A phenylalanine near the start of a helix, flanked in sequence by a leucine and an isoleucine, marked the site examined on the target, a Cro/C1-type helix-turn-helix domain protein. The binder was an antibody Fv, numbered sequentially along each chain. All structures and effects on binding were computed, and none was measured.

Target sequence: MTTTYKKARLRAKLKLADASEIIGIDEKDLGRIEKGIVKPSLFILKRMAYKYRVTTDYLLGVQL

Starting design: VH: EVQLVQSGAEVKKPGSSVKVSCKASGYTFTSYAISWVRQAPGQGLEWMGVILPIKNITNYAQKFQGRVTITADESTSTAYMELSSLRSEDTAVYYCARDSLSPDDSEIYWGQGTLVTVSS VL: NFMLTQPHSVSESPGKTVTISCTRSSGSIGLFGVQWYQQRPGSAPTTVIYENNKRQSGVPDRFSGSIDSSSNSASLTISGLKTEDEADYYCQSSGITGGGEVFGGGTKLTVL

Folding the sequences together gives this model.
């Protein structure tokens, strides 16, 4: 099952390396977030939302 | 006007638990996070954890993992912090704070604080 | 994880300008952002600056925040010092993962 974080990155058509650069964290940490191994900080959550052009609700899996 | 109103001071015995409430008003409760911060007498601020009420998603500081539980009740716009297995070192003022999920309103508001005293 | 280092105390006379520094040990302070809080004795903290340099509503424009990328530090600058500015000031920043929020140790500002 692909996580919402990974879905958002793939929807933005970004490779992991490109996403990690624009978010400002290394690939290892972004990968761990996408695998659900760790939760992002509130700051990183907001930054992913901004860079991927989605809402924080989308990243959190809130269904409308 | 954004307001965070916390429950009153408590005196607890070691080994017990405490549950502090934080009632929010003046904004859409599920659109923001609530963080919990404590301050021991004469010491600095220490971050404990956060809740995102929309999905009850929590993150805790490692120091408090296993002892802290943060919850939220949308129907009353109230967040709660419960700290278990209390020790004298847990004597502190506990604050809640509203943190933003949106770049359009990133202002941070603080509750008045709740003194929890742990003594025999 | 990271640390935020602040001076223990600073002092300056009324009407003058003071700067309180906050140095981040790892990760870009400008990227992760910095908040500044004021705490008067016996009171709850209040927010002065959020997101590096934005003033909270109701905070006078004599309070400003800045970032110095070369030293990986943030500064809170208070001009036109007033005696009511005497307080403890804390910086705060975020880490990458949940649970990684960090406060500086605090700076006591004395207005002499």
């Amino acid at each position: 099952m692909t996580t919402t974080y990974k879905k958002a990155r793939l929807r933005a058509k970004l490779k992991l390396a490109d996403a990690s650069e624009i978010i400002g964290i290394d690939e290892k940490d972004l990968g761990r977030i996408e695998k659900g191994i760790v939760k992002p900080s509130l700051f990183i959550l907001k930054r992913m939302a901004y860079k991927y052009r989605v809402t924080t609700d989308y990243l959190l899996g809130v269904q409308l | 006007e954004v307001q965070l109103v916390q429950s009153g001071a408590e005196v607890k015995k070691p080994g017990s638990s405490v549950k502090v409430s934080c009632k929010a008003s003046g904004y859409t409760f599920t659109s923001y996070a609530i963080s919990w911060v404590r301050q021991a007498p004469g010491q600095g601020l220490e971050w404990m954890g956060v809740i995102l009420p929309i999905k009850n998603i929590t993150n805790y500081a490692q120091k408090f993992q296993g002892r802290v539980t943060i919850t939220a009740d949308e129907s009353t716009s109230t967040a709660y912090m419960e700290l278990s297995s209390l020790r004298s070192e847990d004597t502190a003022v506990y604050y809640c704070a509203r943190d933003s999920l949106s770049p359009d309103d990133s202002e941070i508001y603080w509750g008045q604080g709740t003194l929890v005293t742990v003594s025999s | 994880n990271f640390m935020l280092t602040q001076p223990h105390s600073v002092s300056e006379s009324p009407g003058k300008t003071v700067t309180i520094s906050c140095t981040r040990s790892s990760g870009s302070i400008g990227l992760f952002g910095v908040q500044w809080y004021q705490q008067r004795p016996g009171s709850a903290p209040t927010t002065v600056i959020y997101e590096n340099n934005k003033r909270q509503s109701g905070v006078p424009d004599r309070f400003s925040g800045s970032i110095d990328s070369s030293s990986n530090s943030a500064s809170l600058t208070i001009s036109g010092l007033k005696t009511e500015d005497e307080a403890d000031y804390y910086c705060q920043s975020s880490g990458i993962t949940g649970g990684g929020e960090v406060f500086g140790g605090g700076t006591k500002l004395t207005v002499l």

The first variant combined heavy-chain I54->L and S100->T with light-chain F32->L and I96->T, and was computed to be strongly unfavorable. In the starting design, light-chain I96 lay against target I25 and D29 and hydrogen-bonded through its backbone to S41, while light-chain F32 met target F43. Heavy-chain I54 touched target V62. The variant could not be placed reliably, so the loss of hydrophobic bulk in the light chain was only a possible cause. The starting sequence remained the working design.

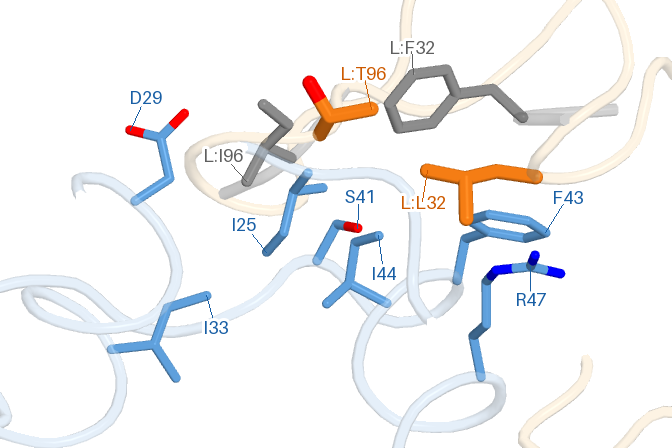
Light-chain I96->T and F32->L overlaid on the earlier pose, with old side chains gray, new ones orange and target residues, including I25, D29 and F43, blue. Here and below, any dashes link polar atoms that lie close in one sampled model; the text goes by what most predictions agree on, which may be fewer bonds.

Heavy-chain T58->R and S106->H, with light-chain S94->Y and T97->I, were predicted to diminish binding. The new light-chain residues met target F43 and V38 as before, and heavy-chain R58 kept the backbone hydrogen bond to target K39. Heavy-chain H106 lost a marginal contact with target K46. Elsewhere, heavy-chain L52 and I54 left target L60 and V62 as neighboring residues reached target L42 and D57, an exchange that did not clearly explain the decline.

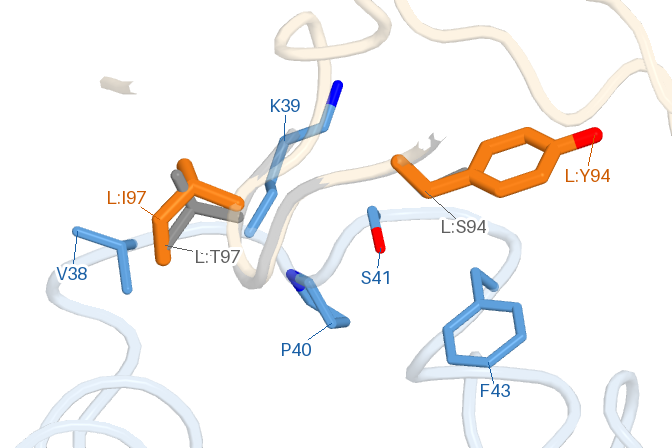
Light-chain T97->I and S94->Y beside target V38, K39 and F43.

The calculation disfavored heavy-chain I54->V and N59->E together with light-chain G98->N. Heavy-chain V54 still touched target V62, and light-chain N98 preserved the backbone pairing with target K39. A glutamate might have been expected to attract that lysine, but heavy-chain E59 only grazed it, giving up the asparagine's packing without forming a salt bridge.

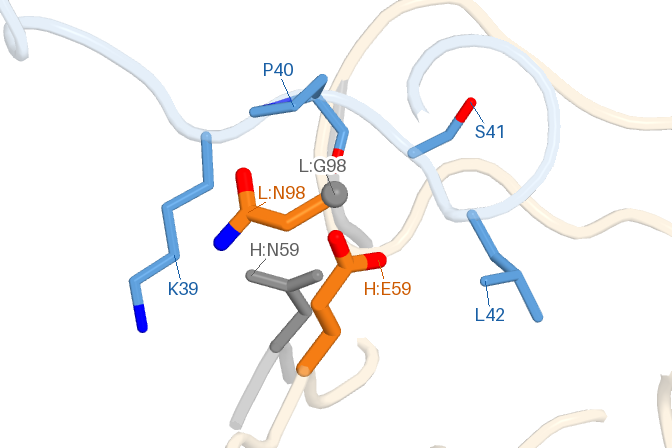
Light-chain G98->N and heavy-chain N59->E with target K39 through L42.

A variant carrying heavy-chain I54->T, D99->S and L101->D and light-chain F32->W was much less likely to bind, by the model. Heavy-chain D99 and L101 had both rested on target L42, and light-chain F32 on target F43. No dependable pose emerged. Replacing leucine with a charge beside a hydrophobic residue may have been costly, although the larger tryptophan could also have interfered.

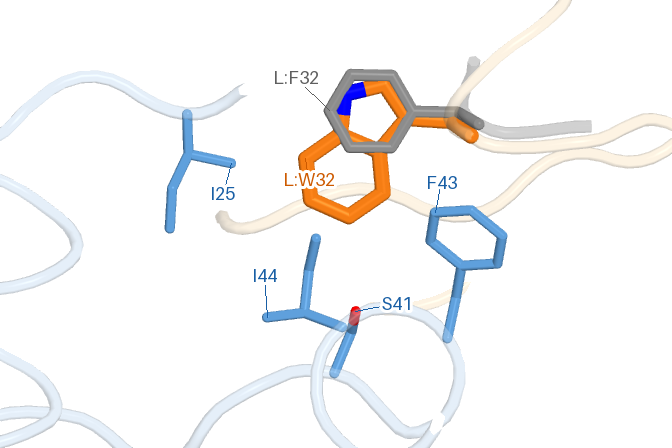
Light-chain F32->W overlaid on the earlier pose, near target I25, F43 and I44.

The light-chain mutations L31->G, F32->G, S94->A and I96->V were computed to be unfavorable. Light-chain V96 reproduced the isoleucine's contacts, but the other shortened residues only skimmed the surface around target F43, and packing against target G24 and R47 disappeared. A new salt bridge from light-chain E51 to target K46 apparently did not repay the lost nonpolar contact.

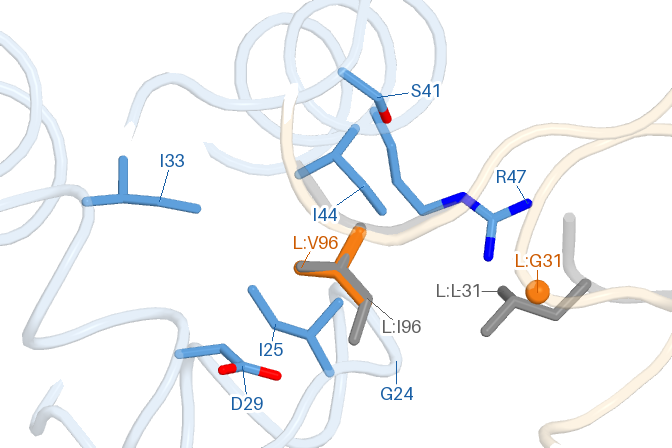
Light-chain I96->V and L31->G among target G24, I25, D29 and R47.

Heavy-chain I54->Y, I57->R and D99->S, with light-chain F32->M, were predicted to diminish binding sharply. The pose shifted: heavy-chain Y54 met target D57 instead of V62, heavy-chain S99 no longer reached target L42, and light-chain L31 left target R47. Light-chain M32 did cover target F43 and I44, but the rearrangement could not be traced to any one mutation.

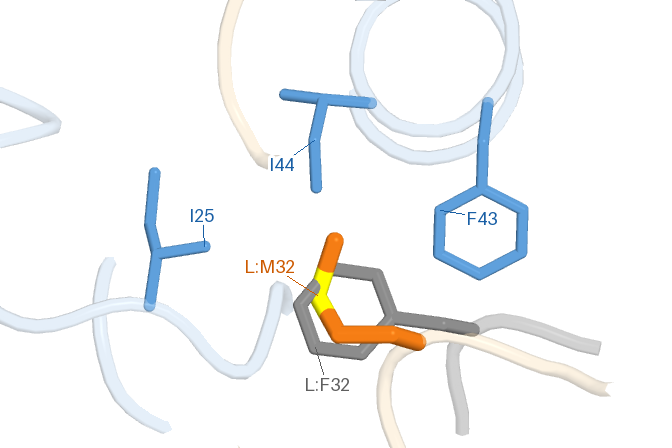
Light-chain F32->M with target I25, F43 and I44.

Heavy-chain T58->E and S100->Y, combined with light-chain I96->H and T97->Q, were strongly disfavored by the calculation. The original light-chain residues had lain against target I25, D29 and V38, within a loop hydrogen-bonded to the target backbone. Larger polar side chains may have fitted this close approach poorly, but the modelled complex was too uncertain to tell.

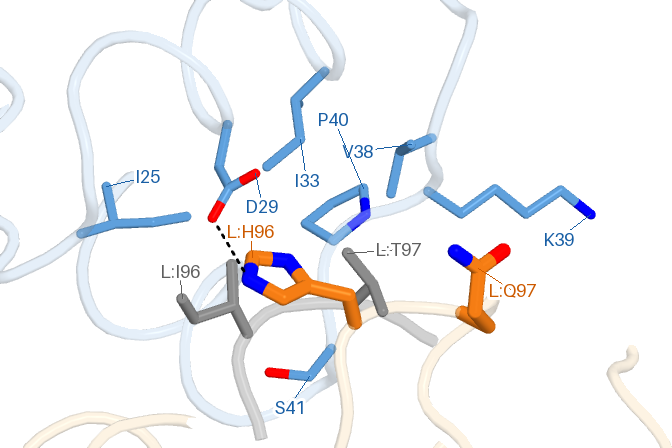
Light-chain I96->H and T97->Q near target I25, D29 and V38.

With light-chain L31->G, F32->V, S94->D and G95->D, the Fv was far less likely to bind, by the model. These positions had covered target G24, F43 and R47 and supplied a backbone hydrogen bond to target S41. No reliable arrangement was found. Trimming hydrophobic side chains while bringing carboxylates toward an aromatic ring plausibly reduced packing and added a desolvation cost.

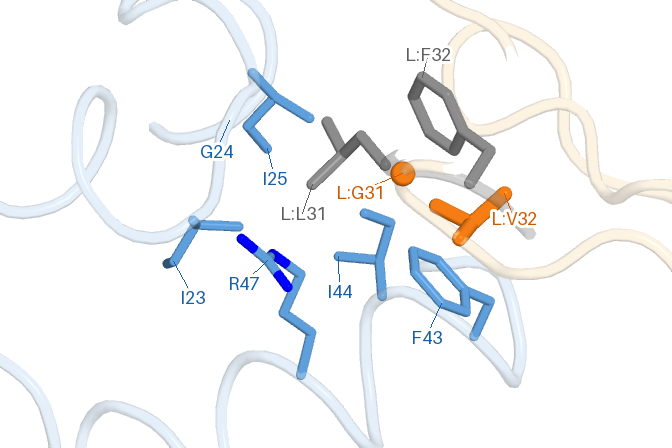
Light-chain F32->V and L31->G overlaid on the earlier pose, with target G24, F43 and R47.

Heavy-chain P103->I, with light-chain L31->F, T97->S and G98->L, was predicted to boost binding. Where light-chain L31 had reached only target G24 and R47, the broader phenyl ring also covered target I23, I25, F43 and I44. Light-chain L98 retained the backbone pairing with target K39 and added packing along K39, S41 and L42. Heavy-chain I103 met target A49 and Y50, whereas the proline had made no lasting contact.

Light-chain S97 loosened from target V38, and some heavy-chain packing was lost, including that of L101 on target L42. The added hydrophobic coverage probably outweighed these losses, though no mutation was isolated. All four were carried into the working design.

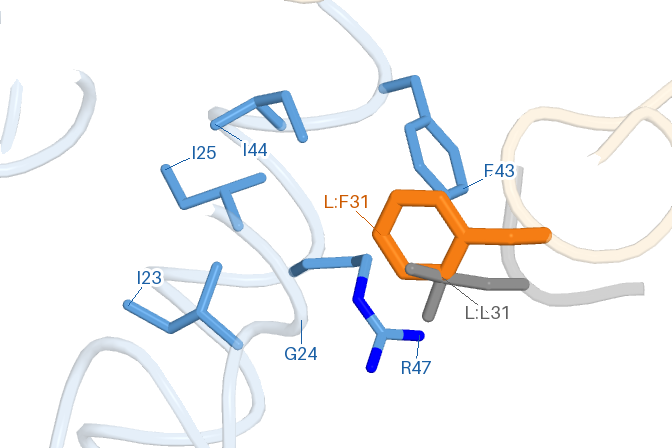
Light-chain L31->F with target I23, G24, I25, F43, I44 and R47.

Heavy-chain K55->Y and light-chain F31->I, N53->T and I96->V were together computed to be highly unfavorable. Heavy-chain K55 had touched target V62, and light-chain N53 had no stable contact. The variant gave no trustworthy pose. Because valine had earlier preserved the contacts of light-chain I96, removal of the light-chain F31 ring from its hydrophobic patch was a likelier, though unproven, cause.

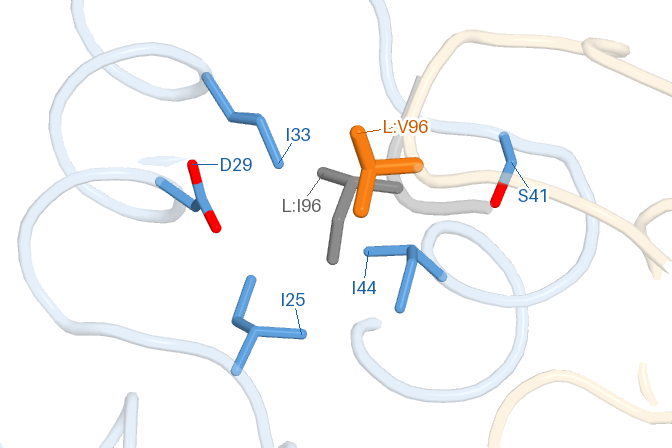
Light-chain I96->V overlaid on the earlier pose, beside target I25, D29 and S41.

The heavy-chain mutations F29->L, T30->N and D99->F were favored by the calculation. Heavy-chain positions 29 and 30 made no persistent target contact before or after. Heavy-chain F99 met target L42 as the aspartate had, but a nonpolar ring presumably suited that leucine better than a charge. Heavy-chain L101 also returned to target L42, and heavy-chain S31 gained a hydrogen bond to target D57, perhaps through adjustment of its loop. The three mutations entered the working design.

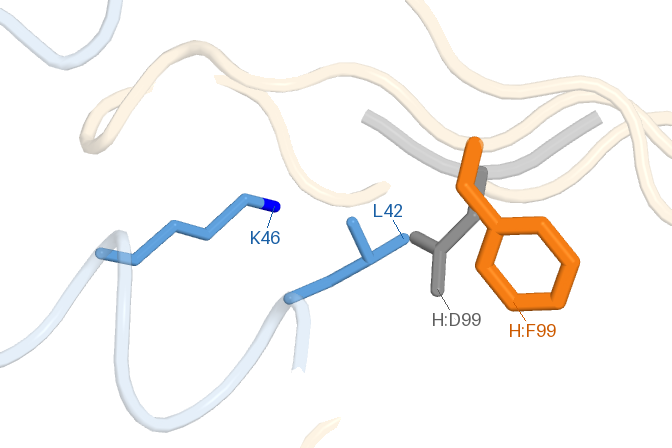
Heavy-chain D99->F beside target L42 and K46.

Heavy-chain T58->Q, L101->W and S106->Y, with light-chain I96->Y, were predicted to diminish binding greatly. Heavy-chain W101 reached target L45, D57 and L60 but left L42, as did heavy-chain A33. Heavy-chain Q58 and Y106 lost the hydrogen bonds to target K39 and K46, respectively, and light-chain Y96 lost target I25. The larger side chains thus appeared to gain new contacts at the expense of established ones.

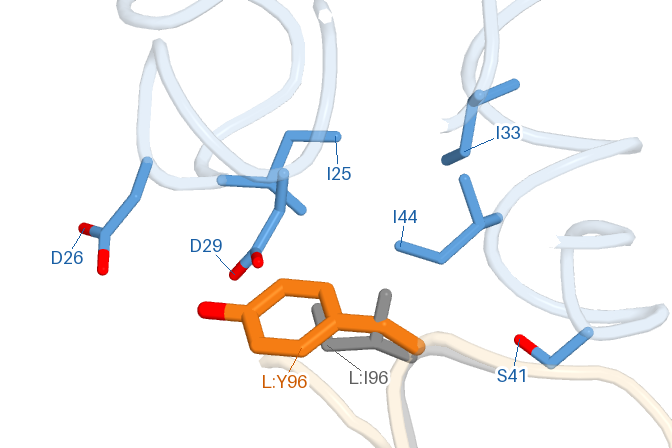
Light-chain I96->Y with target I25, D29, S41 and I44.

Heavy-chain I54->L, L101->V, D105->S and S106->G made the Fv less likely to bind, by the model. Heavy-chain L54 stayed on target V62. The shorter heavy-chain V101 kept its backbone hydrogen bond to target T56 but fell short of L42, and heavy-chain G106 lacked the serine's hydrogen bond to target K46. The bond from heavy-chain S31 to target D57 also lapsed, and any of these losses could have contributed.

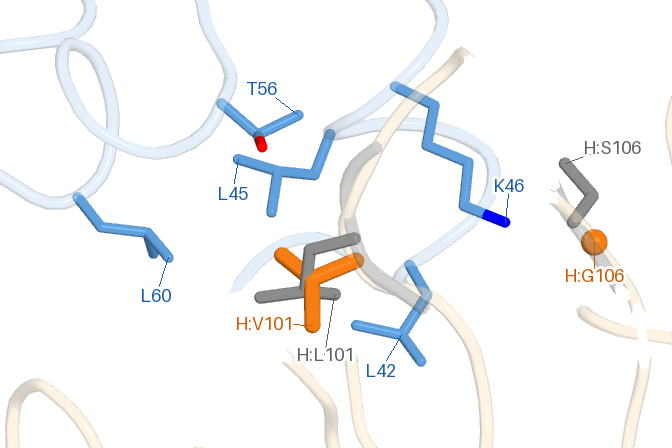
Heavy-chain L101->V and S106->G near target L42, K46 and T56.

Heavy-chain T58->Q, S100->K and L101->Q, together with light-chain L98->Q, were heavily disfavored by the calculation. Both leucines had rested against target L42, and heavy-chain S100 had formed a backbone hydrogen bond with target K46. The new contacts could not be established, but polar amides around a leucine and a lysine near another lysine were both plausible penalties.

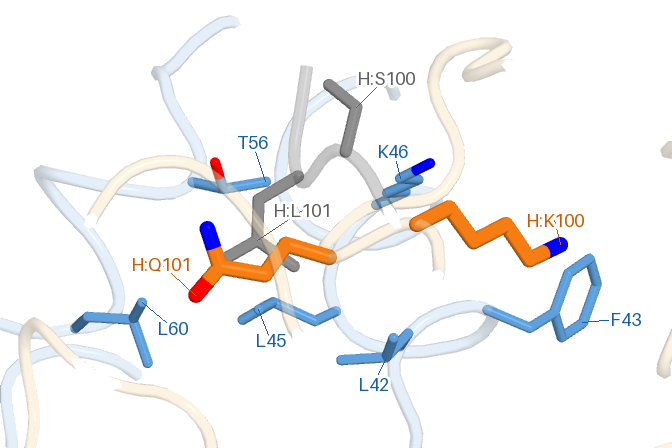
Heavy-chain L101->Q and S100->K overlaid on the earlier pose, with target L42, K46 and T56.

Heavy-chain L52->V and F99->W, with light-chain G100->D and E101->Q, were computed to be favorable. Heavy-chain W99 stayed on target L42, while the smaller heavy-chain V52 drew back from target L42 and L60. Neither light-chain position engaged the target. Heavy-chain D105 gained a backbone hydrogen bond to target K46, and light-chain I96 lost a bond to target S41 while keeping their backbone pairing. The indole may have offered more surface to the target leucine, but the contacts did not clearly explain the gain. All four mutations were retained.

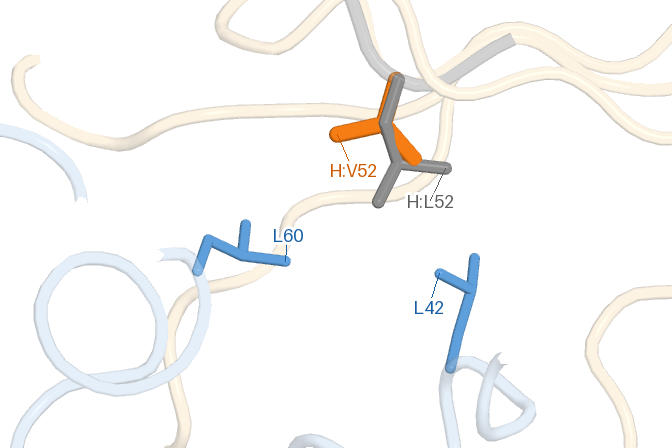
Heavy-chain L52->V with target L42 and L60.

Heavy-chain W99->I and light-chain F31->M and L98->W were jointly predicted to diminish binding markedly. Heavy-chain I99 only brushed target L42. Light-chain M31 kept just target G24 from the patch that the ring had covered, and light-chain F32 separated from target F43. Light-chain W98 added packing and a hydrogen bond at target P40, which evidently did not compensate.

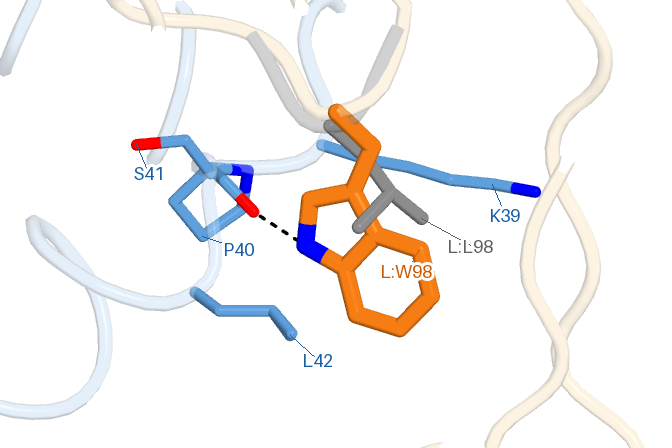
Light-chain L98->W along target K39, P40, S41 and L42.

The best design overall was the variant that introduced heavy-chain L52->V and F99->W, and it was far more likely to bind than the start, by the model. Relative to the start, it carried heavy-chain F29->L, T30->N, L52->V, D99->W and P103->I, and light-chain L31->F, T97->S, G98->L, G100->D and E101->Q.

Final design: VH: EVQLVQSGAEVKKPGSSVKVSCKASGYTLNSYAISWVRQAPGQGLEWMGVIVPIKNITNYAQKFQGRVTITADESTSTAYMELSSLRSEDTAVYYCARWSLSIDDSEIYWGQGTLVTVSS VL: NFMLTQPHSVSESPGKTVTISCTRSSGSIGFFGVQWYQQRPGSAPTTVIYENNKRQSGVPDRFSGSIDSSSNSASLTISGLKTEDEADYYCQSSGISLGDQVFGGGTKLTVL

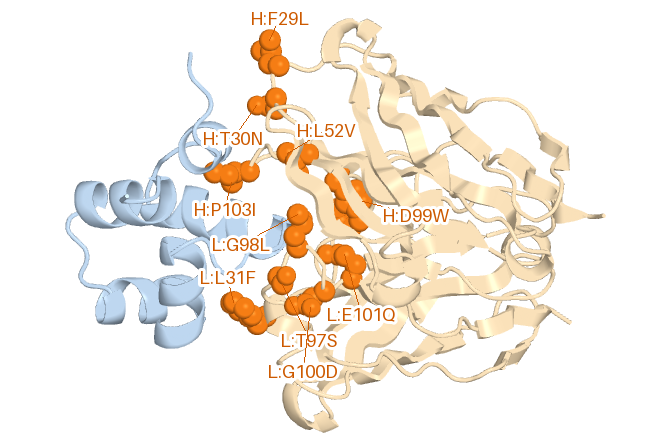
The whole final complex, with the target pale blue, the binder pale orange and side chains that differ from the start as orange spheres.

Taken together, the predictions favored hydrophobic coverage of target L42 and F43. Around L42, this meant a large aromatic at heavy-chain 99 and leucines at heavy-chain 101 and light-chain 98. Around F43 and the adjoining isoleucines, it meant phenylalanines at light-chain 31 and 32 and a branched aliphatic residue at light-chain 96. Heavy-chain I103 extended the nonpolar surface to target A49 and Y50. The favored designs also kept the backbone pairing of light-chain 96 and 98 with target S41 and K39, and hydrogen bonds from heavy-chain S100 and S106 to target K46.

The calculation disfavored variants that replaced the light-chain rings, put polar or charged groups in place of the leucines around target L42, or installed a polar or aromatic residue at light-chain 96. Because every variant carried several mutations, these preferences were inferred from combinations and were not established for single positions.